Biochemist: Which surface of the target, phosphinothricin acetyltransferase from Dyadobacter, does this nanobody cover?

The target: MNQENVTFRAMVPTDADDILDIINYYITHSTSYFSETLLDQGSISHLFNEQNVLPRYVALNGGEVVGFGYAYNFRPESTFSQTAKLTYWLKENYTRKGIGSELYNMLETELRVLKISSILVNISSENTASLNFHKAMGYNECGNFEKIGYKNGRYFDLVWLQKFLH

The starting binder: QVQLVESGGGLVQAGGSLRLSCAASGILSSLAILAWYRQDPGKQRALVARIFEDGTTNYDDSVKGRFTISRDNAKNTVHLQMNSLKPEDTAVYYCNAISRKEAEAYWGQGTQVTVSS

The predicted pose of the binder on its target:
Amino acid sequence: MNQENVTFRAMVPTDADDILDIINYYITHSTSYFSETLLDQGSISHLFNEQNVLPRYVALNGGEVVGFGYAYNFRPESTFSQTAKLTYWLKENYTRKGIGSELYNMLETELRVLKISSILVNISSENTASLNFHKAMGYNECGNFEKIGYKNGRYFDLVWLQKFLH
Amino acid sequence: QVQLVESGGGLVQAGGSLRLSCAASGILSSLAILAWYRQDPGKQRALVARIFEDGTTNYDDSVKGRFTISRDNAKNTVHLQMNSLKPEDTAVYYCNAISRKEAEAYWGQGTQVTVSS
């Protein structure tokens, strides 16, 4: 269920600092974002590549950026052009309010329009909320790479989930 | 239930202009995204431009500076102003809408744009 005041729009370059604030929160407080160092605008400049037609949205509450989500090609080779990866991030206090599911539904719908047939996600085994969210959204686990992540003095698994679009 | 009806296509000489319009009816919830796609013979539909409820837009690089997408949320219409038309702009143009609540996509039946050299 989405909050009445939450809206979505295309990601634009002036969102960069707000996006970084969200990313850097998860870098410092979790294994959900895999980097061990804070990111800057240069680290996310690829999100603003206008030649990439895959969807990139921000979620807004009263003008405040409270989350974002985007798709990108699984690989650059044309052989994989119908396969995308998808990710989203919400500020912690905006989770569990239906915003993530609405964002994903919109992203997935536009991906179908763009003829994407398969979506892959990869999630830290420690991020049980994201794992449960994706399973509820119809993603199925297709792989578990045991202990290939190391952050904050401990190992974690990388879990892969897949959803077919039709 | 939801229907999209395009208009404004036709034959125009290179350098000319056309304005495409699309009216949506049967809407139960707001349209989060309105867009124009083009289809060349034997190819998949390609995004030309899209516009969100708040007026944010994206354009394919080939049309930037020449095409302008706009929407009227009260009337549930979307327009594509096509200026400085080139023969390579010749295609069938489709209106597309994505509903916010249902997360469903709707298509018009298409309108032909032909740009003669």

Structural biologist: The helix running through target Glu102 to Leu114, and the neighbouring strands carrying Val6 to Ala10 and Tyr57. Numbering is sequential along each chain, not an antibody scheme. All structures and binding outcomes here are computed, not measured.

Biochemist: The first step edits the binder's CDR3: Ile98→Gln, Arg100→Lys and Ala103→Thr. Improvement or regression?

Structural biologist: A large predicted regression, with no reliable pose. Originally, Ile98 packs against target Thr109 and Glu110, Ala103 against target Asn105, and Arg100 forms a salt bridge with target Glu102 and a hydrogen bond to the target's Val6 backbone. Blame can't be apportioned.

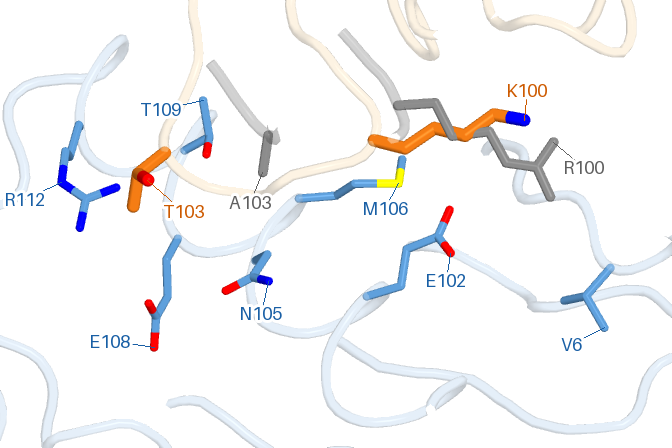
Ala103→Thr and Arg100→Lys overlaid on the earlier pose, with old side chains gray, new ones orange, and target residues, including Glu102 and Asn105, blue. Each close-up shows one of several predicted models, with close polar atoms joined by dashes; some don't hold up in repeat predictions, and the text doesn't count them.

Biochemist: Would Ile33→Leu in CDR1 with Phe52→Trp in CDR2 tighten or loosen the grip?

Structural biologist: Loosen it greatly, the prediction says. Both original residues touch target Tyr57, and Phe52 also covers target Arg9 and Ala10. The variant's placement is uncertain; tryptophan may be too bulky.

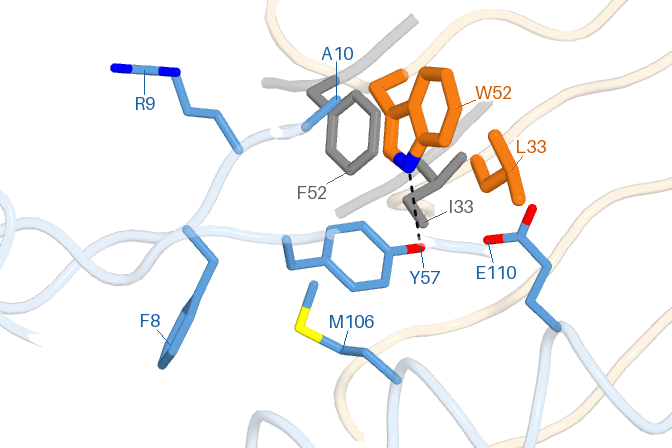
Phe52→Trp and Ile33→Leu near target Arg9, Ala10 and Tyr57.

Biochemist: With Ile98→Lys and Ala103→Val, should we expect improvement?

Structural biologist: No, expect a steep decline and no convincing complex. Both sites face the target helix. Lysine may pack poorly where isoleucine fits, though it isn't tested alone.

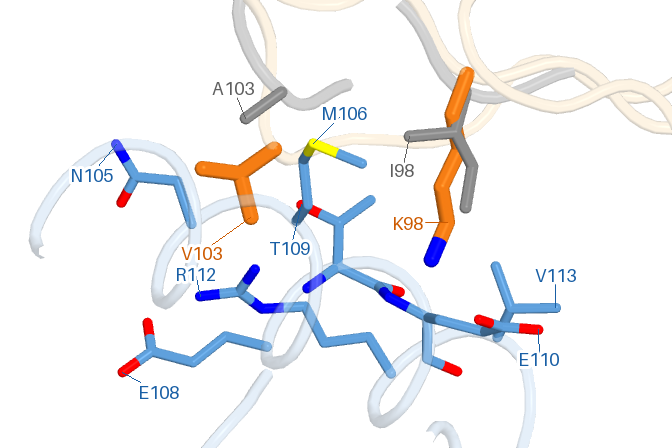
Ala103→Val and Ile98→Lys overlaid on the earlier pose, near target Asn105, Thr109 and Glu110.

Biochemist: Does Asn96→Phe with Ile98→Thr gain or lose affinity?

Structural biologist: It loses much of its predicted affinity and any dependable pose. CDR3's Asn96 only grazes target Val113, while threonine offers the helix less nonpolar surface than Ile98. Either edit could be responsible.

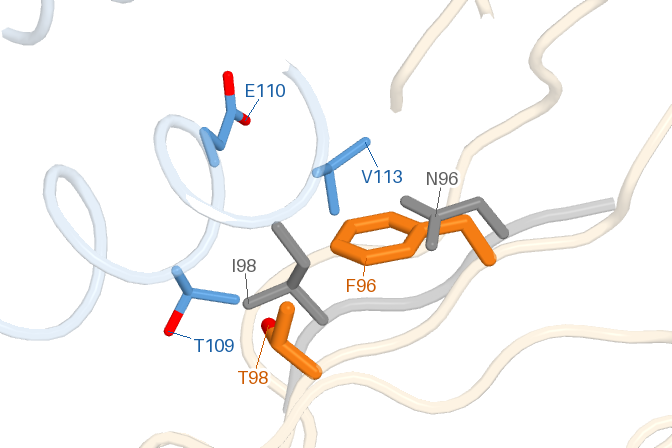
Ile98→Thr and Asn96→Phe near target Thr109, Glu110 and Val113.

Biochemist: Is Arg100→Pro alone an improvement?

Structural biologist: No, a large computed regression, with the docking left uncertain. Proline can reproduce neither arginine's salt bridge to target Glu102 nor its hydrogen bond to target Val6, which probably matters.

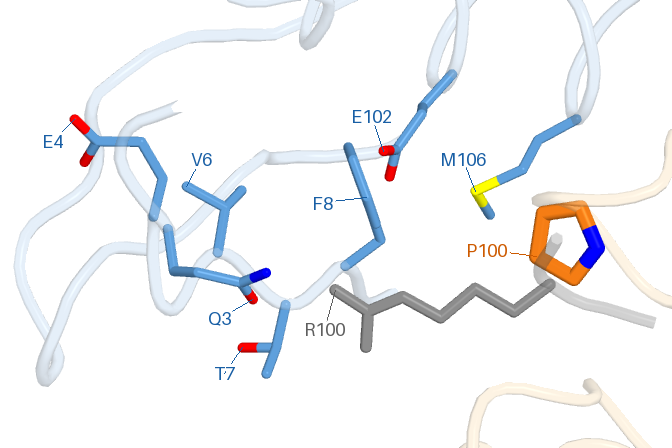
Arg100→Pro near target Val6, Phe8 and Glu102.

Biochemist: Is Asn58→Leu, in CDR2, better or worse than the incumbent?

Structural biologist: Far worse in the prediction, and not reliably placed. Asn58 merely brushes target Ala10, so contacts don't explain it.

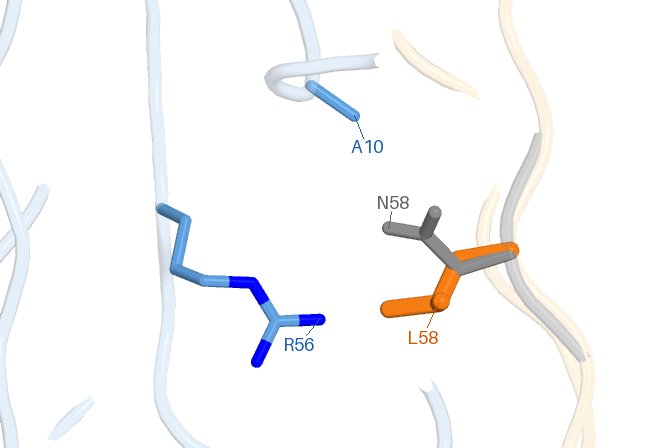
Asn58→Leu overlaid on the earlier pose, near target Ala10 and Arg56.

Biochemist: Would Asn96→Phe by itself tighten the grip?

Structural biologist: It's predicted to loosen it sharply, leaving no trustworthy pose. Perhaps the space beside target Val113 can't take a rigid ring. This edit could therefore account for the earlier loss alongside Ile98→Thr.

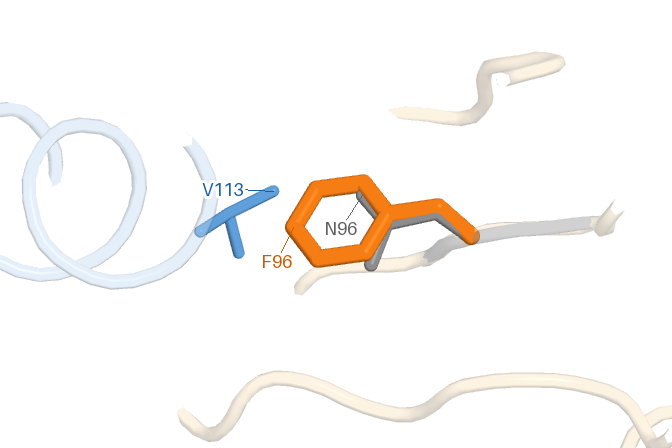
Asn96→Phe overlaid on the earlier pose, near target Val113.

Biochemist: Should we expect improvement from Arg50→Gly, Phe52→Tyr and Arg100→Thr?

Structural biologist: No, expect a severe decline, with no settled binding mode. CDR2's Arg50 pairs with target Glu110, and Arg100 with target Glu102. Removing both positive charges is a likely cause, which leaves the tyrosine unjudged.

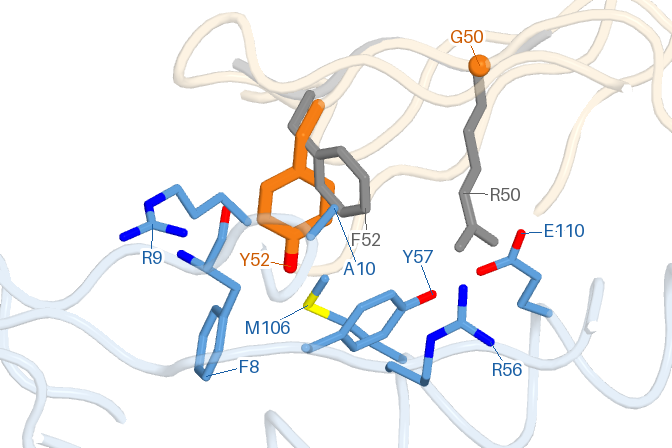
Phe52→Tyr and Arg50→Gly overlaid on the earlier pose, near target Arg9, Tyr57 and Glu110.

Biochemist: Do Ile33→Leu, Asn96→Met and Glu104→Arg gain or lose affinity?

Structural biologist: They gain a great deal of predicted affinity, and become the incumbent. Glu104 in CDR3 hardly reaches target Thr109, whereas Arg104 makes a backbone hydrogen bond to it. Yet Leu33 contacts target Tyr57 more lightly than isoleucine, and Met96 has no consistent partner.

The pose shifts, too. Ile98 picks up target Met106, and Arg100 adds packing against target Glu102 and a backbone hydrogen bond to target Asn105. Binder Tyr37, Arg50 and Thr56 give up some packing. Swapping a negative charge for a positive one may suit this glutamate-bearing helix, but no edit can be credited separately.

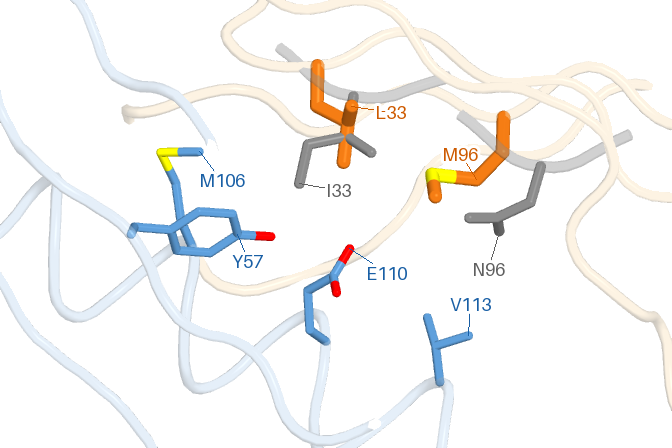
Ile33→Leu and Asn96→Met near target Tyr57, Glu110 and Val113.

Biochemist: From there, is Leu33→Ala with Phe52→Ile an improvement?

Structural biologist: No, a large predicted regression, without a credible pose. Both side chains shrink, presumably stripping cover from target Arg9, Ala10 and Tyr57.

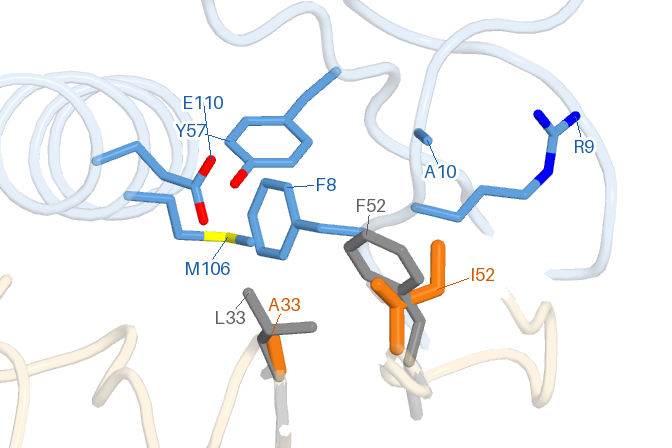
Phe52→Ile and Leu33→Ala overlaid on the earlier pose, near target Arg9, Ala10 and Tyr57.

Biochemist: Glu53→Asp, Asp54→Arg and Ala103→Thr: improvement or regression?

Structural biologist: A major computed regression, with placement in doubt. The two CDR2 residues lightly touch the target strand, and arginine at 54 could repel target Arg9. Ala103 now packs against target Asn105 and Glu108, where threonine's effect remains unseparated.

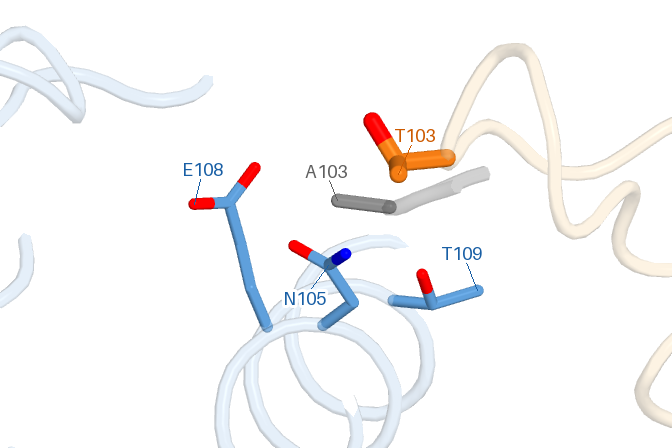
Ala103→Thr near target Asn105, Glu108 and Thr109.

Biochemist: Would Asp54→Thr, Arg100→Gln and Arg104→Gln tighten or loosen the grip?

Structural biologist: Loosen it drastically, by prediction, and no clear pose emerges. Neutral glutamine can't keep Arg100's salt bridge with target Glu102, a plausible cause. Arg104 bonds through its backbone, so its side chain's role is less clear.

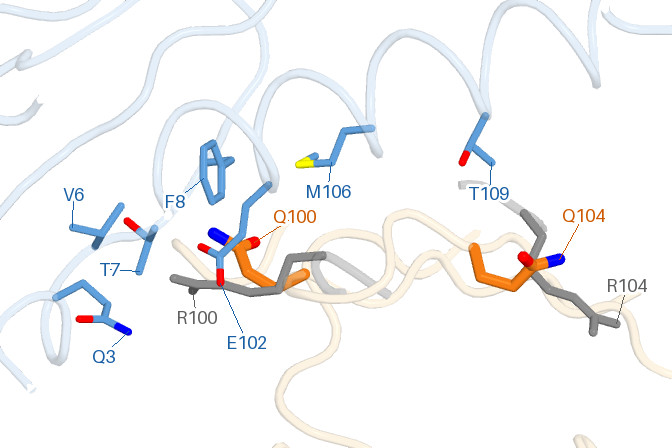
Arg100→Gln and Arg104→Gln overlaid on the earlier pose, near target Val6, Glu102 and Thr109.

Biochemist: Should Ala103→Val alone improve the binder?

Structural biologist: Yes, improvement is expected, and the edit joins the incumbent. Valine packs against the same target residues as alanine, Asn105 and Glu108, perhaps filling the space better. That casts suspicion on Ile98→Lys in their earlier pairing, though the background differs.

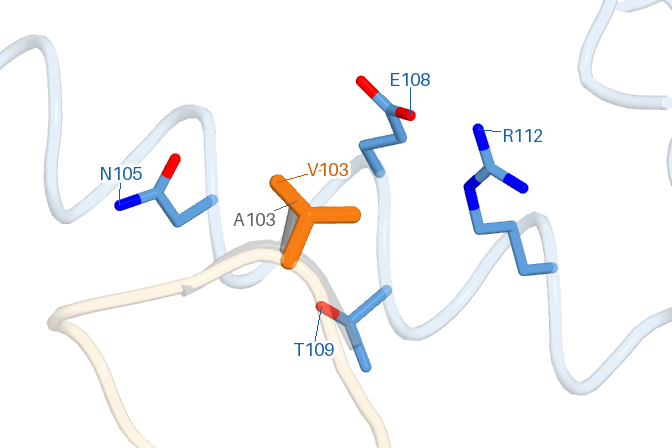
Ala103→Val near target Asn105, Glu108 and Thr109.

Biochemist: Does Glu53→Gln with Asn58→Asp gain or lose affinity?

Structural biologist: It gains predicted affinity, and both edits carry forward. The positions still only skim target Thr7 and Ala10, respectively, so their own contacts don't explain it. Elsewhere, Leu33 settles against target Tyr57 and framework Gln44 against target Lys115, although Arg100 loses packing with target Met106 and binder Asp61 nears the like-charged target Glu50.

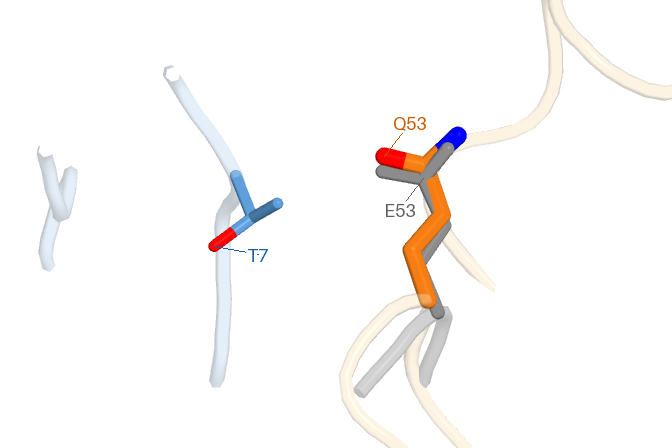
Glu53→Gln beside target Thr7.

Biochemist: Does Val103→Arg improve binding?

Structural biologist: No, it's a large predicted regression, and the pose becomes unreliable. Valine nestles among target Asn105, Glu108 and Thr109. Arginine is probably too long for that spot, despite the nearby acid.

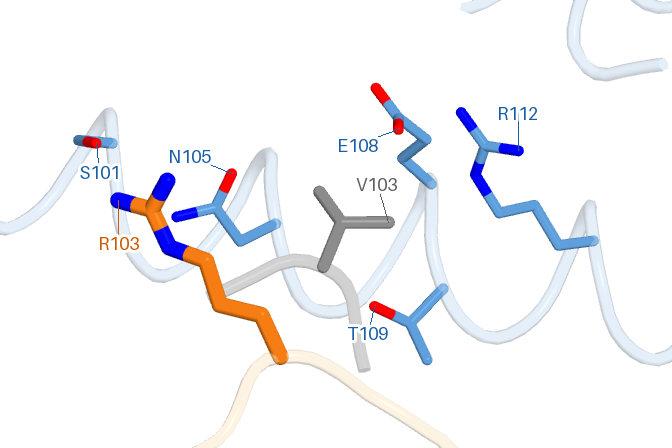
Val103→Arg near target Asn105, Glu108, Thr109 and Arg112.

Biochemist: How does Arg100→Pro with the binder's Glu102→Ser compare with the incumbent?

Structural biologist: A predicted regression, though milder than proline's earlier one, and a pose survives. Pro100 packs against target Phe8, Glu102 and Met106 and keeps the backbone bond to target Asn105, but arginine's salt bridge and bond to target Val6 are gone. Ser102 makes a backbone hydrogen bond to target Thr109, which the glutamate only grazes. CDR2 gains contacts with the target strand, while Leu33 leaves target Tyr57 and Lys101 loses its bond to target Asn105. The gains apparently don't cover the losses.

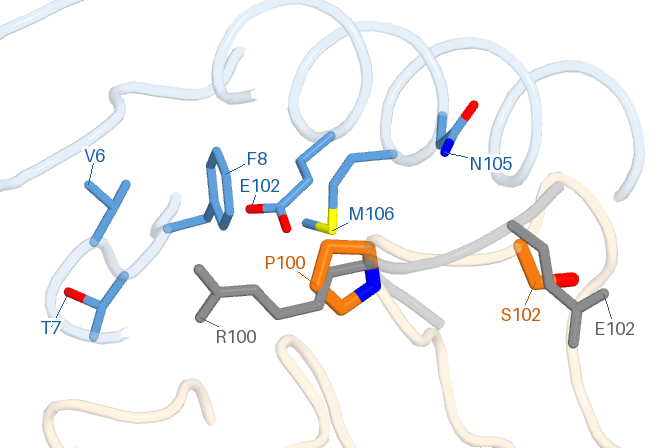
Arg100→Pro and binder Glu102→Ser near target Phe8, Glu102, Asn105 and Met106.

Biochemist: Would Ser99→Arg, in CDR3, tighten or loosen the grip?

Structural biologist: Loosen it substantially, in the prediction. Serine just touches target Met106, and arginine finds no lasting partner. Ile98 also loses target Met106 and Glu110, and Lys101 its bond to target Asn105, suggesting the larger residue disturbs the loop.

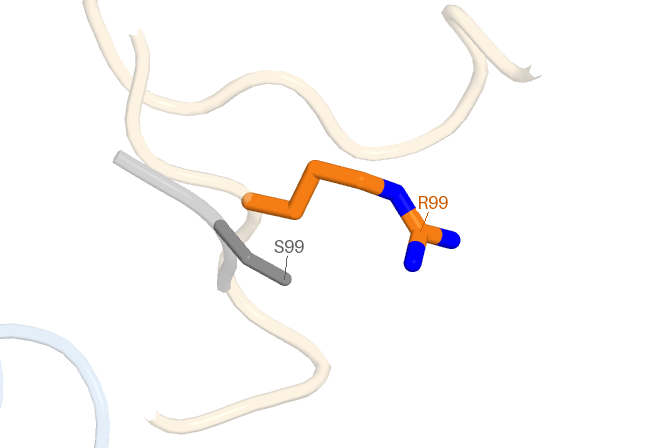
Ser99→Arg, with no target residue close enough to be drawn.

Biochemist: With Arg50→Gly, Thr56→Asn and Ala105→Gly, should we expect improvement?

Structural biologist: No, expect a sharp decline and no well-defined complex. Arg50's salt bridge to target Glu110 is removed, a likely cost. But Thr56 packs against target Arg9, and Ala105 brushes target Thr109 and Val113, so those edits may contribute.

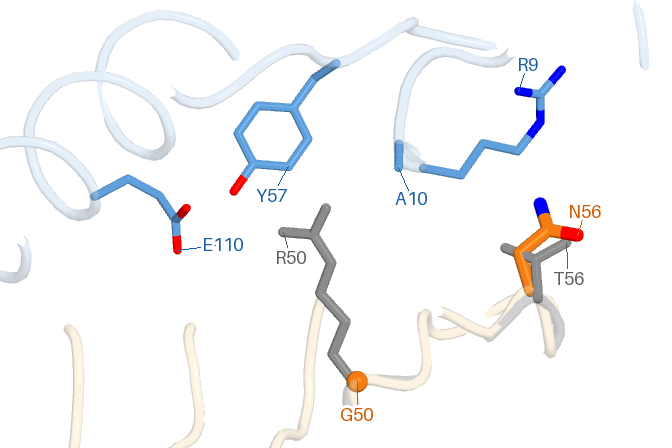
Arg50→Gly and Thr56→Asn overlaid on the earlier pose, near target Arg9 and Glu110.

Biochemist: Which design comes out best overall?

Structural biologist: The one carrying Ile33→Leu, Glu53→Gln, Asn58→Asp, Asn96→Met, Ala103→Val and Glu104→Arg. It's predicted to bind far better than the start, with a confidently modelled interface.

Its sequence: QVQLVESGGGLVQAGGSLRLSCAASGILSSLALLAWYRQDPGKQRALVARIFQDGTTDYDDSVKGRFTISRDNAKNTVHLQMNSLKPEDTAVYYCMAISRKEVRAYWGQGTQVTVSS

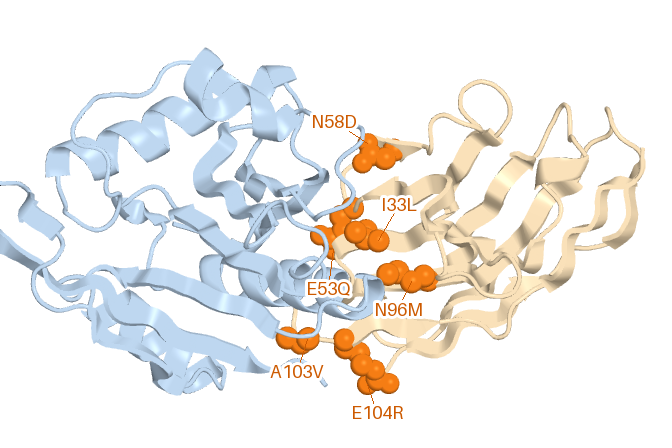
The whole final complex, with the target pale blue, the binder pale orange, and side chains that differ from the start as orange spheres.

Biochemist: So what does this target want from a binder?

Structural biologist: The predictions favor a CDR3 fitted closely along the helix: nonpolar Ile98 against target Met106, Thr109 and Glu110, compact Val103 among target Asn105, Glu108 and Thr109, and backbone hydrogen bonds from positions 100, 101 and 104. They favor positive side chains with acidic partners: Arg100 and Lys101 for target Glu102, and Arg50 for target Glu110. Phe52 and Leu33 cover the patch around target Tyr57, while framework Tyr37 and Trp107 meet target Val113. Support for keeping Arg50, Phe52 and Ile98 comes from contacts and combined edits only.

As for what to avoid, every variant replacing Arg100 fares worse, and the predictions disfavor arginine at 99 or 103, phenylalanine at 96 and leucine at 58. Positive charge appears to help only where it fits, and even a position that hardly touches the target can be costly to change.